Student: The target is the type VI secretion system lipoprotein TssJ from Nannocystis, possibly just one domain of it: MTRRSLLAAMLVALASALPGCKAEAPPKTPKEPTVTLTVRAAKNSNNGRPLQVVVRTATRKSFVEDDYSTVARLVVQPDETVVQTLVVLPGQESVIPLTFAKAPEAIAVYGLFSSSKGESWKLLAERPAAIAVITGESAFERSDVRVRDISKARN

The starting design is an 80-residue minibinder: DDDDDADDLSPEQFERFAAVLERRLAEAIEQGDEAKMQNALQRVFDRVEEQASEENREAIWRKILDIYAYFLYLLLKQQQ

Here is the predicted structure of the unmutated complex.
């Protein structure tokens, strides 16, 4: 029985013509937008349980329409809008660089808390450059969104 | 998926279903096998999609994810 693994097609030799340190000005505007997501779970996060978090690209309309069941299904079968799913443990911090082919208009962050009230389980970040959230006992307790100021400089 | 129209999940059926899920998750933890946990979750979600009315799905899914999150926490603590 022969087994053929797909060989990784090519390793890109990235180190061909490196400028020396400080030989060049800082790089131009990055060509691939990146959003830094920081999720910090308090020690009582989700009543001491791990919290399933779903991060997806969104519009205001889709964010408003997203309910718990819709988002929970994405844990099992993520679609193309899902950027990241993660489990956040009580007392832990996760820092995740999210890279996109195109700067997203908005990113939604959902915490699938065991219980939650109103909109406290979801957050919409519009034109974000960075997102920082703290998960508490049954809700996002703090969020901070740094808005992208460079993303529109050329367009 | 509208074609799984039999009966909506009764509380008794859900409790048996939850017990099976918990047993499979516990087995996965004993084996340190996160993929088995994910498989167990996916099977349960597939059954909920087939058997629960649209009106009851959120309540059922909250309970399922509550069970899953607890066992996933146990697995991650075990691996520390």
């Amino acid at each position: 029985m022969t087994r053929r693994s797909l060989l990784a097609a090519m390793l890109v030799a990235l180190a061909s013509a490196l400028p020396g340190c400080k030989a060049e000005a800082p790089p131009k505007t990055p060509k691939e937008p990146t959003v830094t997501l920081t999720v910090r779970a308090a020690k009582n996060s989700n009543n001491g349980r791990p919290l399933q978090v779903v991060v997806r690209t969104a519009t205001r309309k889709s964010f408003v329409e997203d309910d718990y069941s819709t988002v929970a299904r994405l844990v099992v079968q993520p679609d193309e809008t899902v950027v990241q799913t993660l489990v956040v443990l009580p007392g832990q911090e996760s820092v995740i660089p999210l890279t996109f082919a195109k700067a997203p208009e908005a990113i939604a962050v959902y915490g699938l808390f065991s219980s939650s009230k109103g909109e406290s389980w979801k957050l919409l970040a519009e034109r974000p450059a960075a997102i920082a959230v703290i998960t508490g006992e049954s809700a996002f307790e703090r969020s901070d969104v740094r808005v992208r100021d460079i993303s529109k400089a050329r367009n | 998926d509208d074609d799984d129209d039999a009966d909506d999940l009764s509380p008794e059926q859900f409790e048996r279903f939850a017990a099976v899920l918990e047993r499979r998750l516990a087995e996965a933890i004993e084996q340190g096998d996160e993929a088995k946990m994910q498989n167990a979750l996916q099977r349960v979600f597939d059954r909920v999609e087939e058997q629960a009315s649209e009106e009851n799905r959120e309540a059922i899914w909250r309970k399922i994810l509550d069970i899953y999150a607890y066992f996933l926490y146990l697995l991650l603590k075990q691996q520390q």

Where do they meet?

Tutor: Binder helix 2 lies against target V76 and R73. Binder helix 3 runs from the target's helical Y68, S69 and A72, past its loop residues L112 to S114, to a nonpolar patch formed by target P50, V87 and L89. All structures and binding effects here are computed estimates, and none has been tested by experiment.

Student: What happens with E58N+R62L, both in binder helix 3?

Tutor: This design is expected to be a much weaker binder. Originally both residues rest against target Y68, and binder R62 hydrogen-bonds to the backbone of target F113. Leucine's side chain cannot make that bond, which may matter, but the mutant has no reliable modelled pose to inspect.

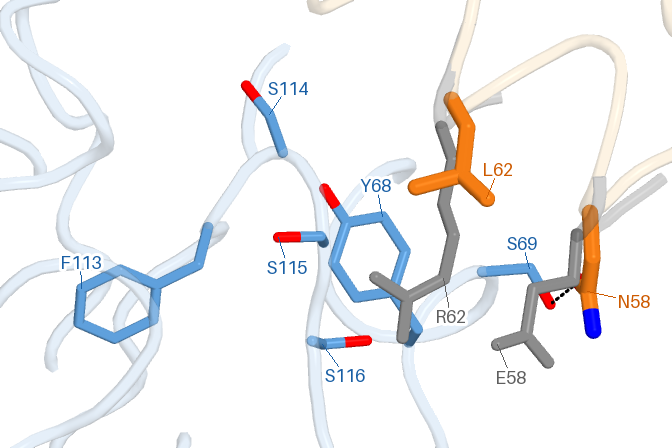
E58N+R62L near target Y68 and F113 to S116, with old side chains in gray, new ones in orange and target residues in blue. The close-ups each come from a single predicted structure, whose polar contacts are dashed; the text follows the consensus of the predictions, so the two can differ.

Student: And E49D+Y68A, in binder helices 2 and 3?

Tutor: The pair is expected to reduce affinity. Binder D49 keeps the salt bridge that E49 makes with target R73, while alanine gives up the light touch of binder Y68 on target Q52. Either the shorter acid or the missing ring could be responsible.

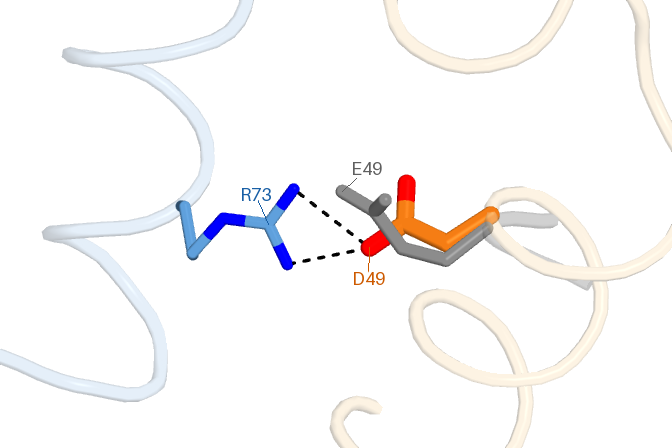
E49D beside target R73, with the old binder laid onto the new pose.

Student: How does F45I+A69M compare with the start?

Tutor: Affinity is expected to stay about the same. In helix 2, isoleucine preserves the phenylalanine's contact with target V76. In helix 3, methionine extends from target P50, which alanine already touches, to target Q52. The pose shifts, bringing binder W61 against target Y68 but binder E54 near the like-charged target D67, so gains and costs may cancel.

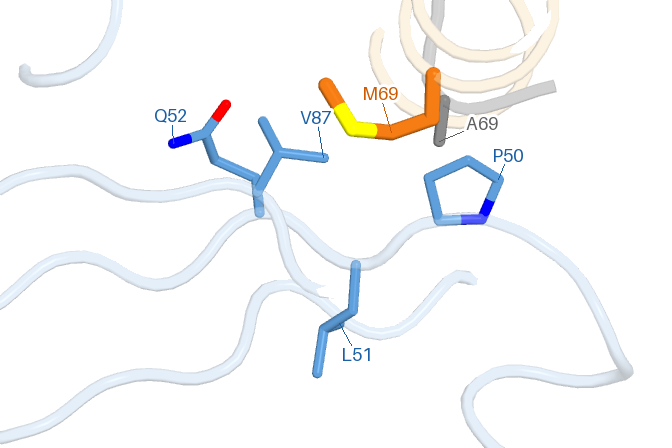
A69M with target P50, L51, Q52 and V87.

Student: What about R62M+Y68M?

Tutor: A much weaker binder is expected. Methionine is long and flexible like arginine, but cannot supply binder R62's hydrogen bond to target F113. The binder also loses the Y68 ring that grazes target Q52. No dependable pose emerges, and the two effects cannot be separated.

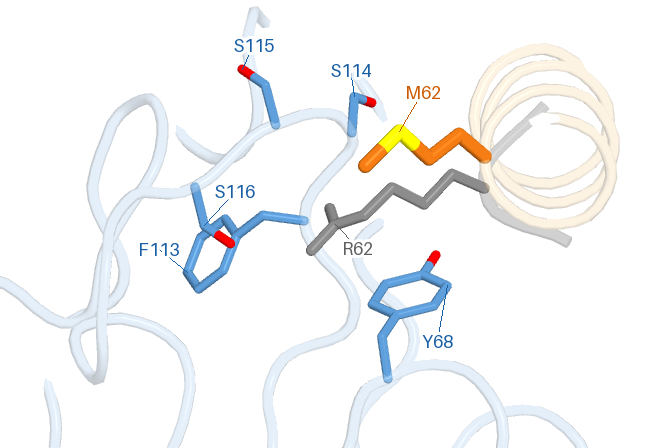
R62M near target Y68 and F113 to S116, with the variant laid onto the earlier design's pose.

Student: Suppose the combination is E49Q+R62M.

Tutor: That is expected to reduce affinity sharply, again leaving the pose uncertain. Glutamine removes the charge that pairs with target R73, and methionine removes the hydrogen-bond donor for target F113. Replacing binder R62 is common to the large losses so far, which points to it, although each includes another mutation.

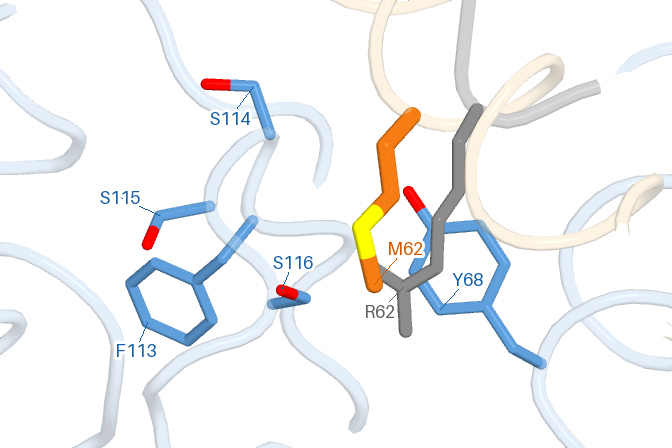
R62M beside target Y68 and F113 to S116.

Student: What does A69W do alone?

Tutor: It is expected to make a far weaker binder. Binder A69 sits against target P50, and with tryptophan there the binder finds no convincing placement. Since flexible methionine is accommodated, I infer that the large, rigid ring does not fit. The starting design remains the best design so far.

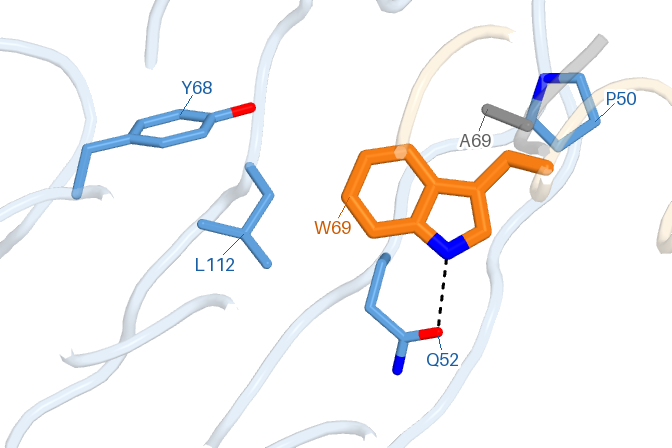
A69W among target P50, Q52, Y68 and L112.

Student: How about Q42K, in helix 2?

Tutor: Q42K is expected to enhance affinity. Glutamine lies against target V76, and lysine keeps that contact while also reaching target Q77. Its long hydrocarbon stem plausibly suits the valine while leaving the charged tip in water. This becomes the best design so far, and K42 is carried forward.

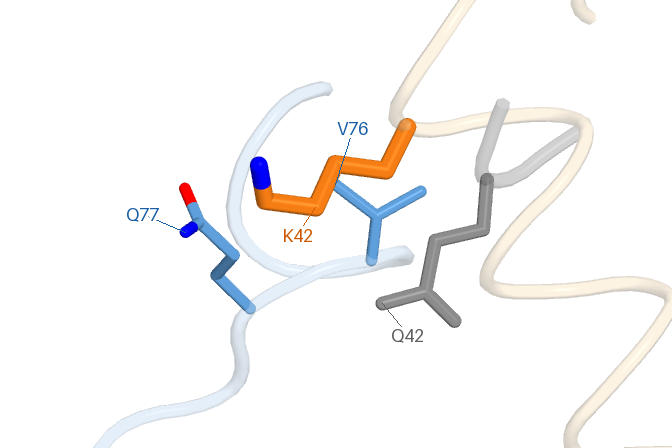
Q42K with target V76 and Q77.

Student: What comes of adding A6L+A69T?

Tutor: Little change in affinity is expected. Binder position 6 is in a loop and has no lasting target contact as either residue. Threonine at 69 keeps target P50 and adds target L51, Q52 and V87, but broader contact brings no predicted advantage here, so neither mutation is kept.

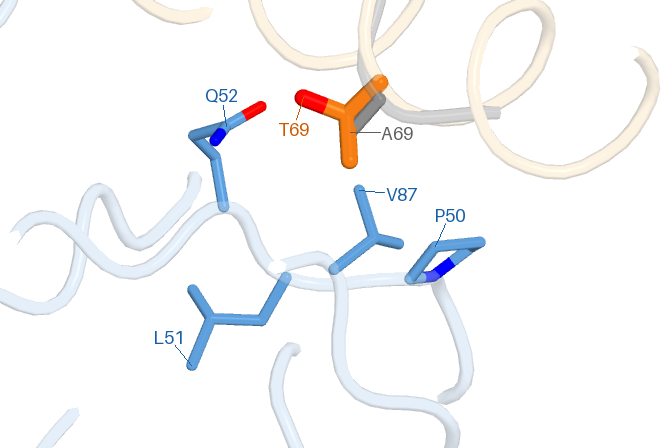
A69T with target P50, L51, Q52 and V87.

Student: And L65N+A69V, both in helix 3?

Tutor: This should be a binder of similar predicted strength. Binder L65 nestles among target Y68, A72 and L112, whereas asparagine instead hydrogen-bonds to that tyrosine. Valine at 69 reaches beyond target P50 to Q52 and V87, while binder F45 loses target V76. The new contacts may offset the lost nonpolar ones. The Q42K design stays ahead as the reference.

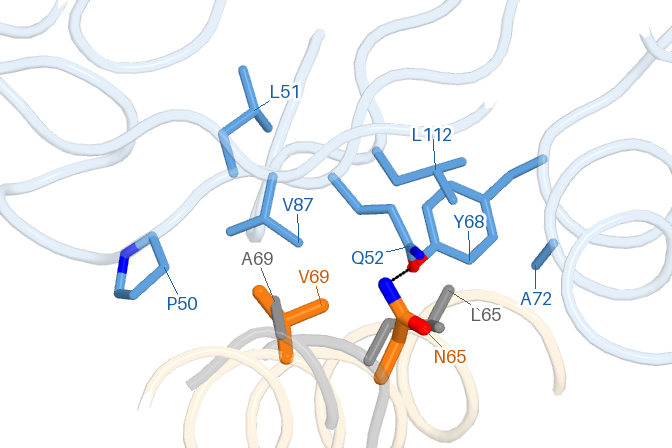
L65N+A69V among target P50, Q52, Y68, A72, V87 and L112.

Student: What is the prediction for Q38R+W61F?

Tutor: It is expected to be a stronger binder. In helix 2, position 38 only brushes target V75 and V76, before and after. In helix 3, tryptophan touches target S69 and R73, while phenylalanine touches target S69 and Y68. The smaller ring may fit better beside the tyrosine, but neither mutation is tested alone. Both join K42 in the best design so far.

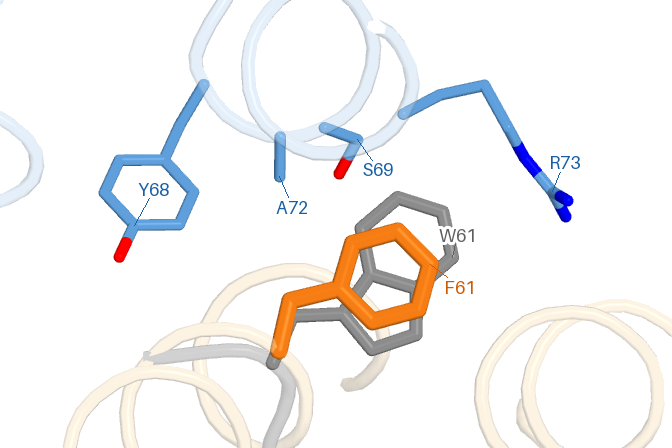
W61F with target Y68, S69, A72 and R73.

Student: From there, what does R62E+D66E do in helix 3?

Tutor: A large reduction in affinity is expected. In the best design so far, binder R62 lies along target Y68, S114 and S115 and hydrogen-bonds to target S116 and the F113 backbone. Glutamate retains Y68 and S114 and bonds to the S116 backbone, but loses F113 and S115. Binder E66 trades aspartate's hydrogen bond to target S114 for a salt bridge with target R49. That new charge pair apparently cannot make up for the disrupted loop contacts.

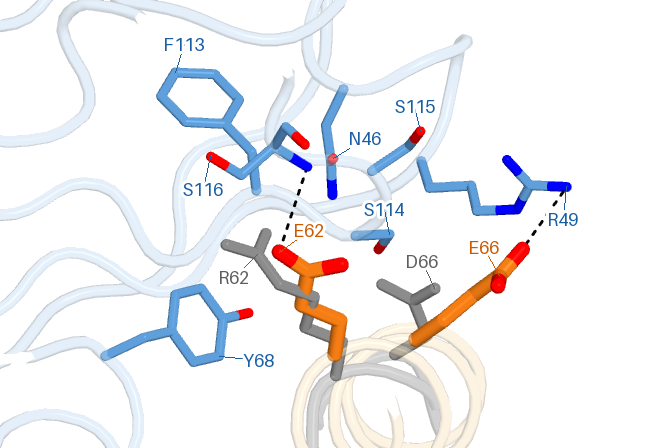
R62E+D66E with target R49, Y68 and F113 to S116.

Student: What about R62S+Y73H?

Tutor: This design is expected to be a weaker binder. Serine still touches target Y68 but loses all of arginine's contacts with the target's F113 to S116 loop. Further along helix 3, histidine preserves tyrosine's contacts with target P50 and L89. The short serine is the likelier cause, though the more polar ring could contribute.

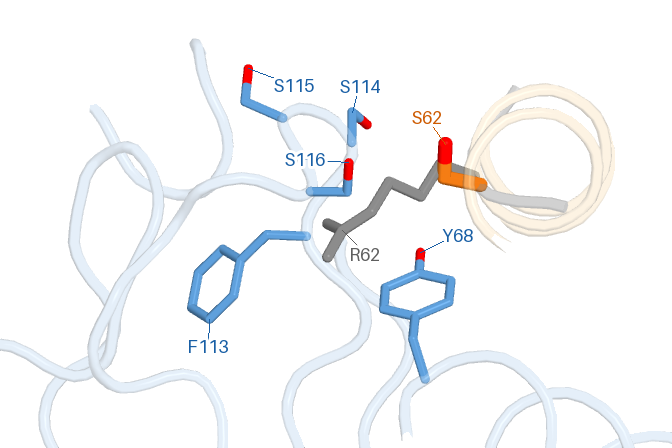
R62S with target Y68 and F113 to S116.

Student: How does K42S fare?

Tutor: Affinity is expected to be essentially unchanged. Serine keeps target V76 and lets go of Q77. Meanwhile, binder R38 settles against target V76, and binder L65 exchanges target Y68 for Q52. So lysine's reach is not essential in this background, perhaps because R38 compensates. K42 is retained.

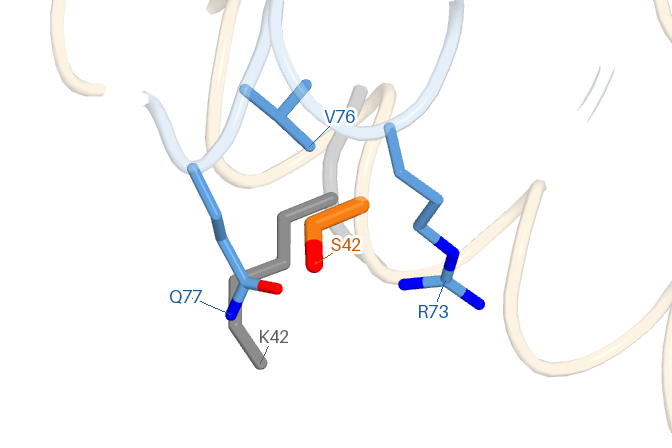
K42S with target R73, V76 and Q77.

Student: And R57N, in helix 3?

Tutor: R57N is expected to reduce affinity. Both arginine and asparagine just skim target S69, so the contacts do not explain the loss.

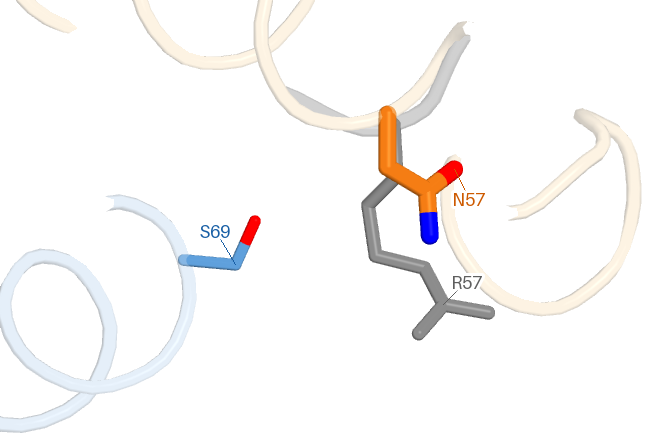
R57N near target S69.

Student: What happens with F45V+A69M?

Tutor: We expect a weaker binder. Binder F45 now spans target A72, R73 and V76, whereas valine only grazes R73. Methionine at 69 adds target L51 and Q52 to P50, and binder L65 loses target Y68. Methionine is tolerated alongside I45 in an earlier background, so valine may be too small to cover this stretch of target helix.

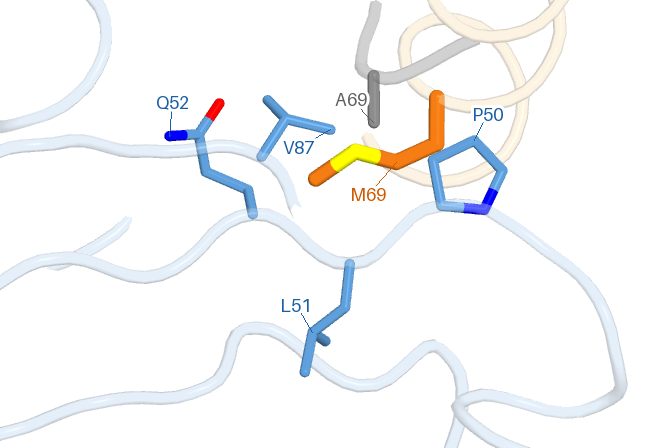
A69M with target P50, L51, Q52 and V87.

Student: What does Y73K do by itself?

Tutor: It is expected to reduce affinity. The binder's tyrosine covers target P50 and L89, while lysine keeps only P50. Losing the leucine contact, placing a charge beside a nonpolar patch, or both may account for it.

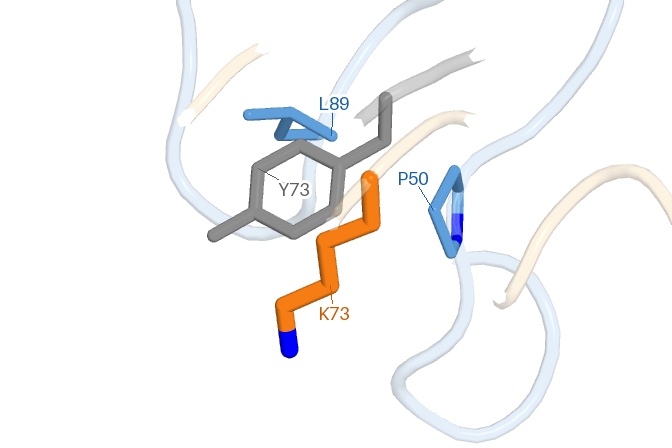
Y73K with target P50 and L89.

Student: And A69T+Y73A?

Tutor: Together they are expected to enhance affinity. Threonine again extends from target P50 to L51, Q52 and V87, and alanine at 73 keeps only P50. Binder L76 gains target V87, while binder L65 loses target Y68 and A72.

Alanine gives up target L89 just as lysine does, so that contact is not indispensable. Threonine shows no predicted benefit in the earlier design that has binder Y73, so removing the ring one helical turn away may let it seat better. That is an inference, since Y73A is not tested alone. Both mutations enter the best design so far.

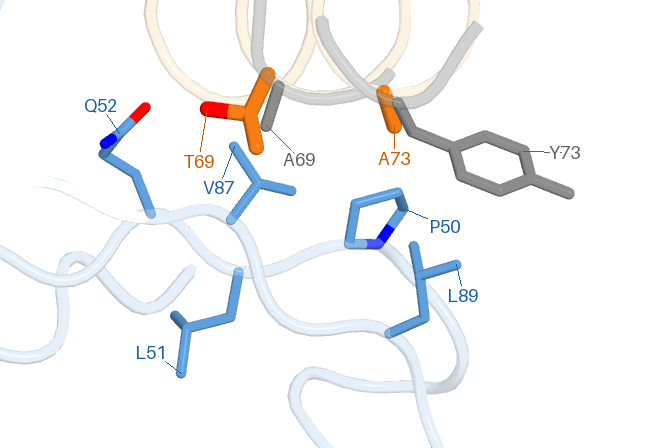
A69T+Y73A with target P50, L51, Q52, V87 and L89.

Student: What about E55S+I67A, both in helix 3?

Tutor: The result is expected to be a weaker binder, and it is set aside. Neither position holds a persistent target contact before or after. The mutations might make the binder's own fold less stable, but the interface offers no explanation.

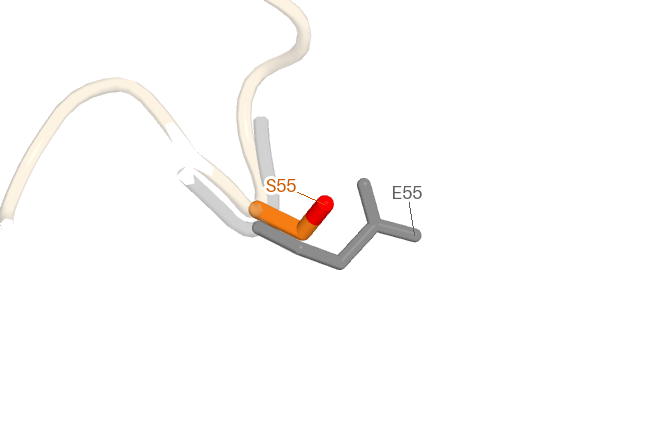
E55S with the old binder laid onto the new pose and no target residue close enough to draw.

Student: Which design is best overall?

Tutor: The one carrying Q38R+Q42K+W61F+A69T+Y73A, which has a confidently modelled interface and is expected to be a much stronger binder than the start: DDDDDADDLSPEQFERFAAVLERRLAEAIEQGDEAKMRNALKRVFDRVEEQASEENREAIFRKILDIYTYFLALLLKQQQ

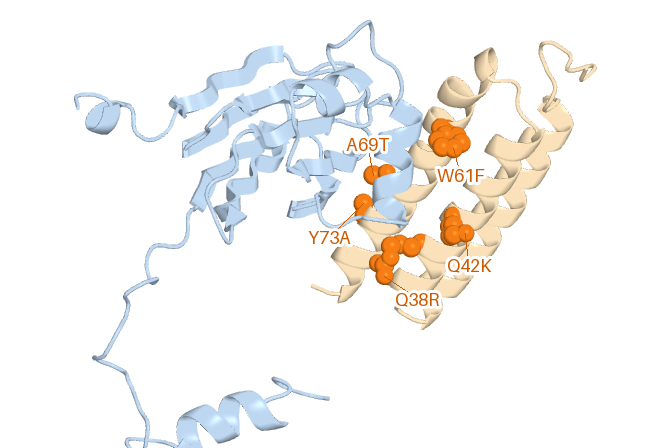
The whole final complex, with the target in pale blue, the binder in pale orange and side chains that differ from the start as orange spheres.

Student: So what does this target want from a binder?

Tutor: The predictions favor arginine at binder 62, reaching the target's F113 backbone and S116, with binder D66 bonding to target S114. Every design replacing that arginine has lower predicted affinity, though always with another mutation present.

Along the target helix, they favor binder F61 beside target Y68 and S69, a sizeable nonpolar residue at binder 45, and binder R38, L41 and K42 around target V76, with serine also tolerated at 42. Binder D46 and E49 supply acidic partners for target R73. At the target's P50 and V87 patch, they favor compact binder T69 paired with A73, flanked by binder L72 and L76.

They argue against tryptophan at binder 69, lysine at 73, asparagine at 57 and probably valine at 45. They also advise care with binder positions that make no target contact, since changing 55 and 67 together lowers predicted affinity.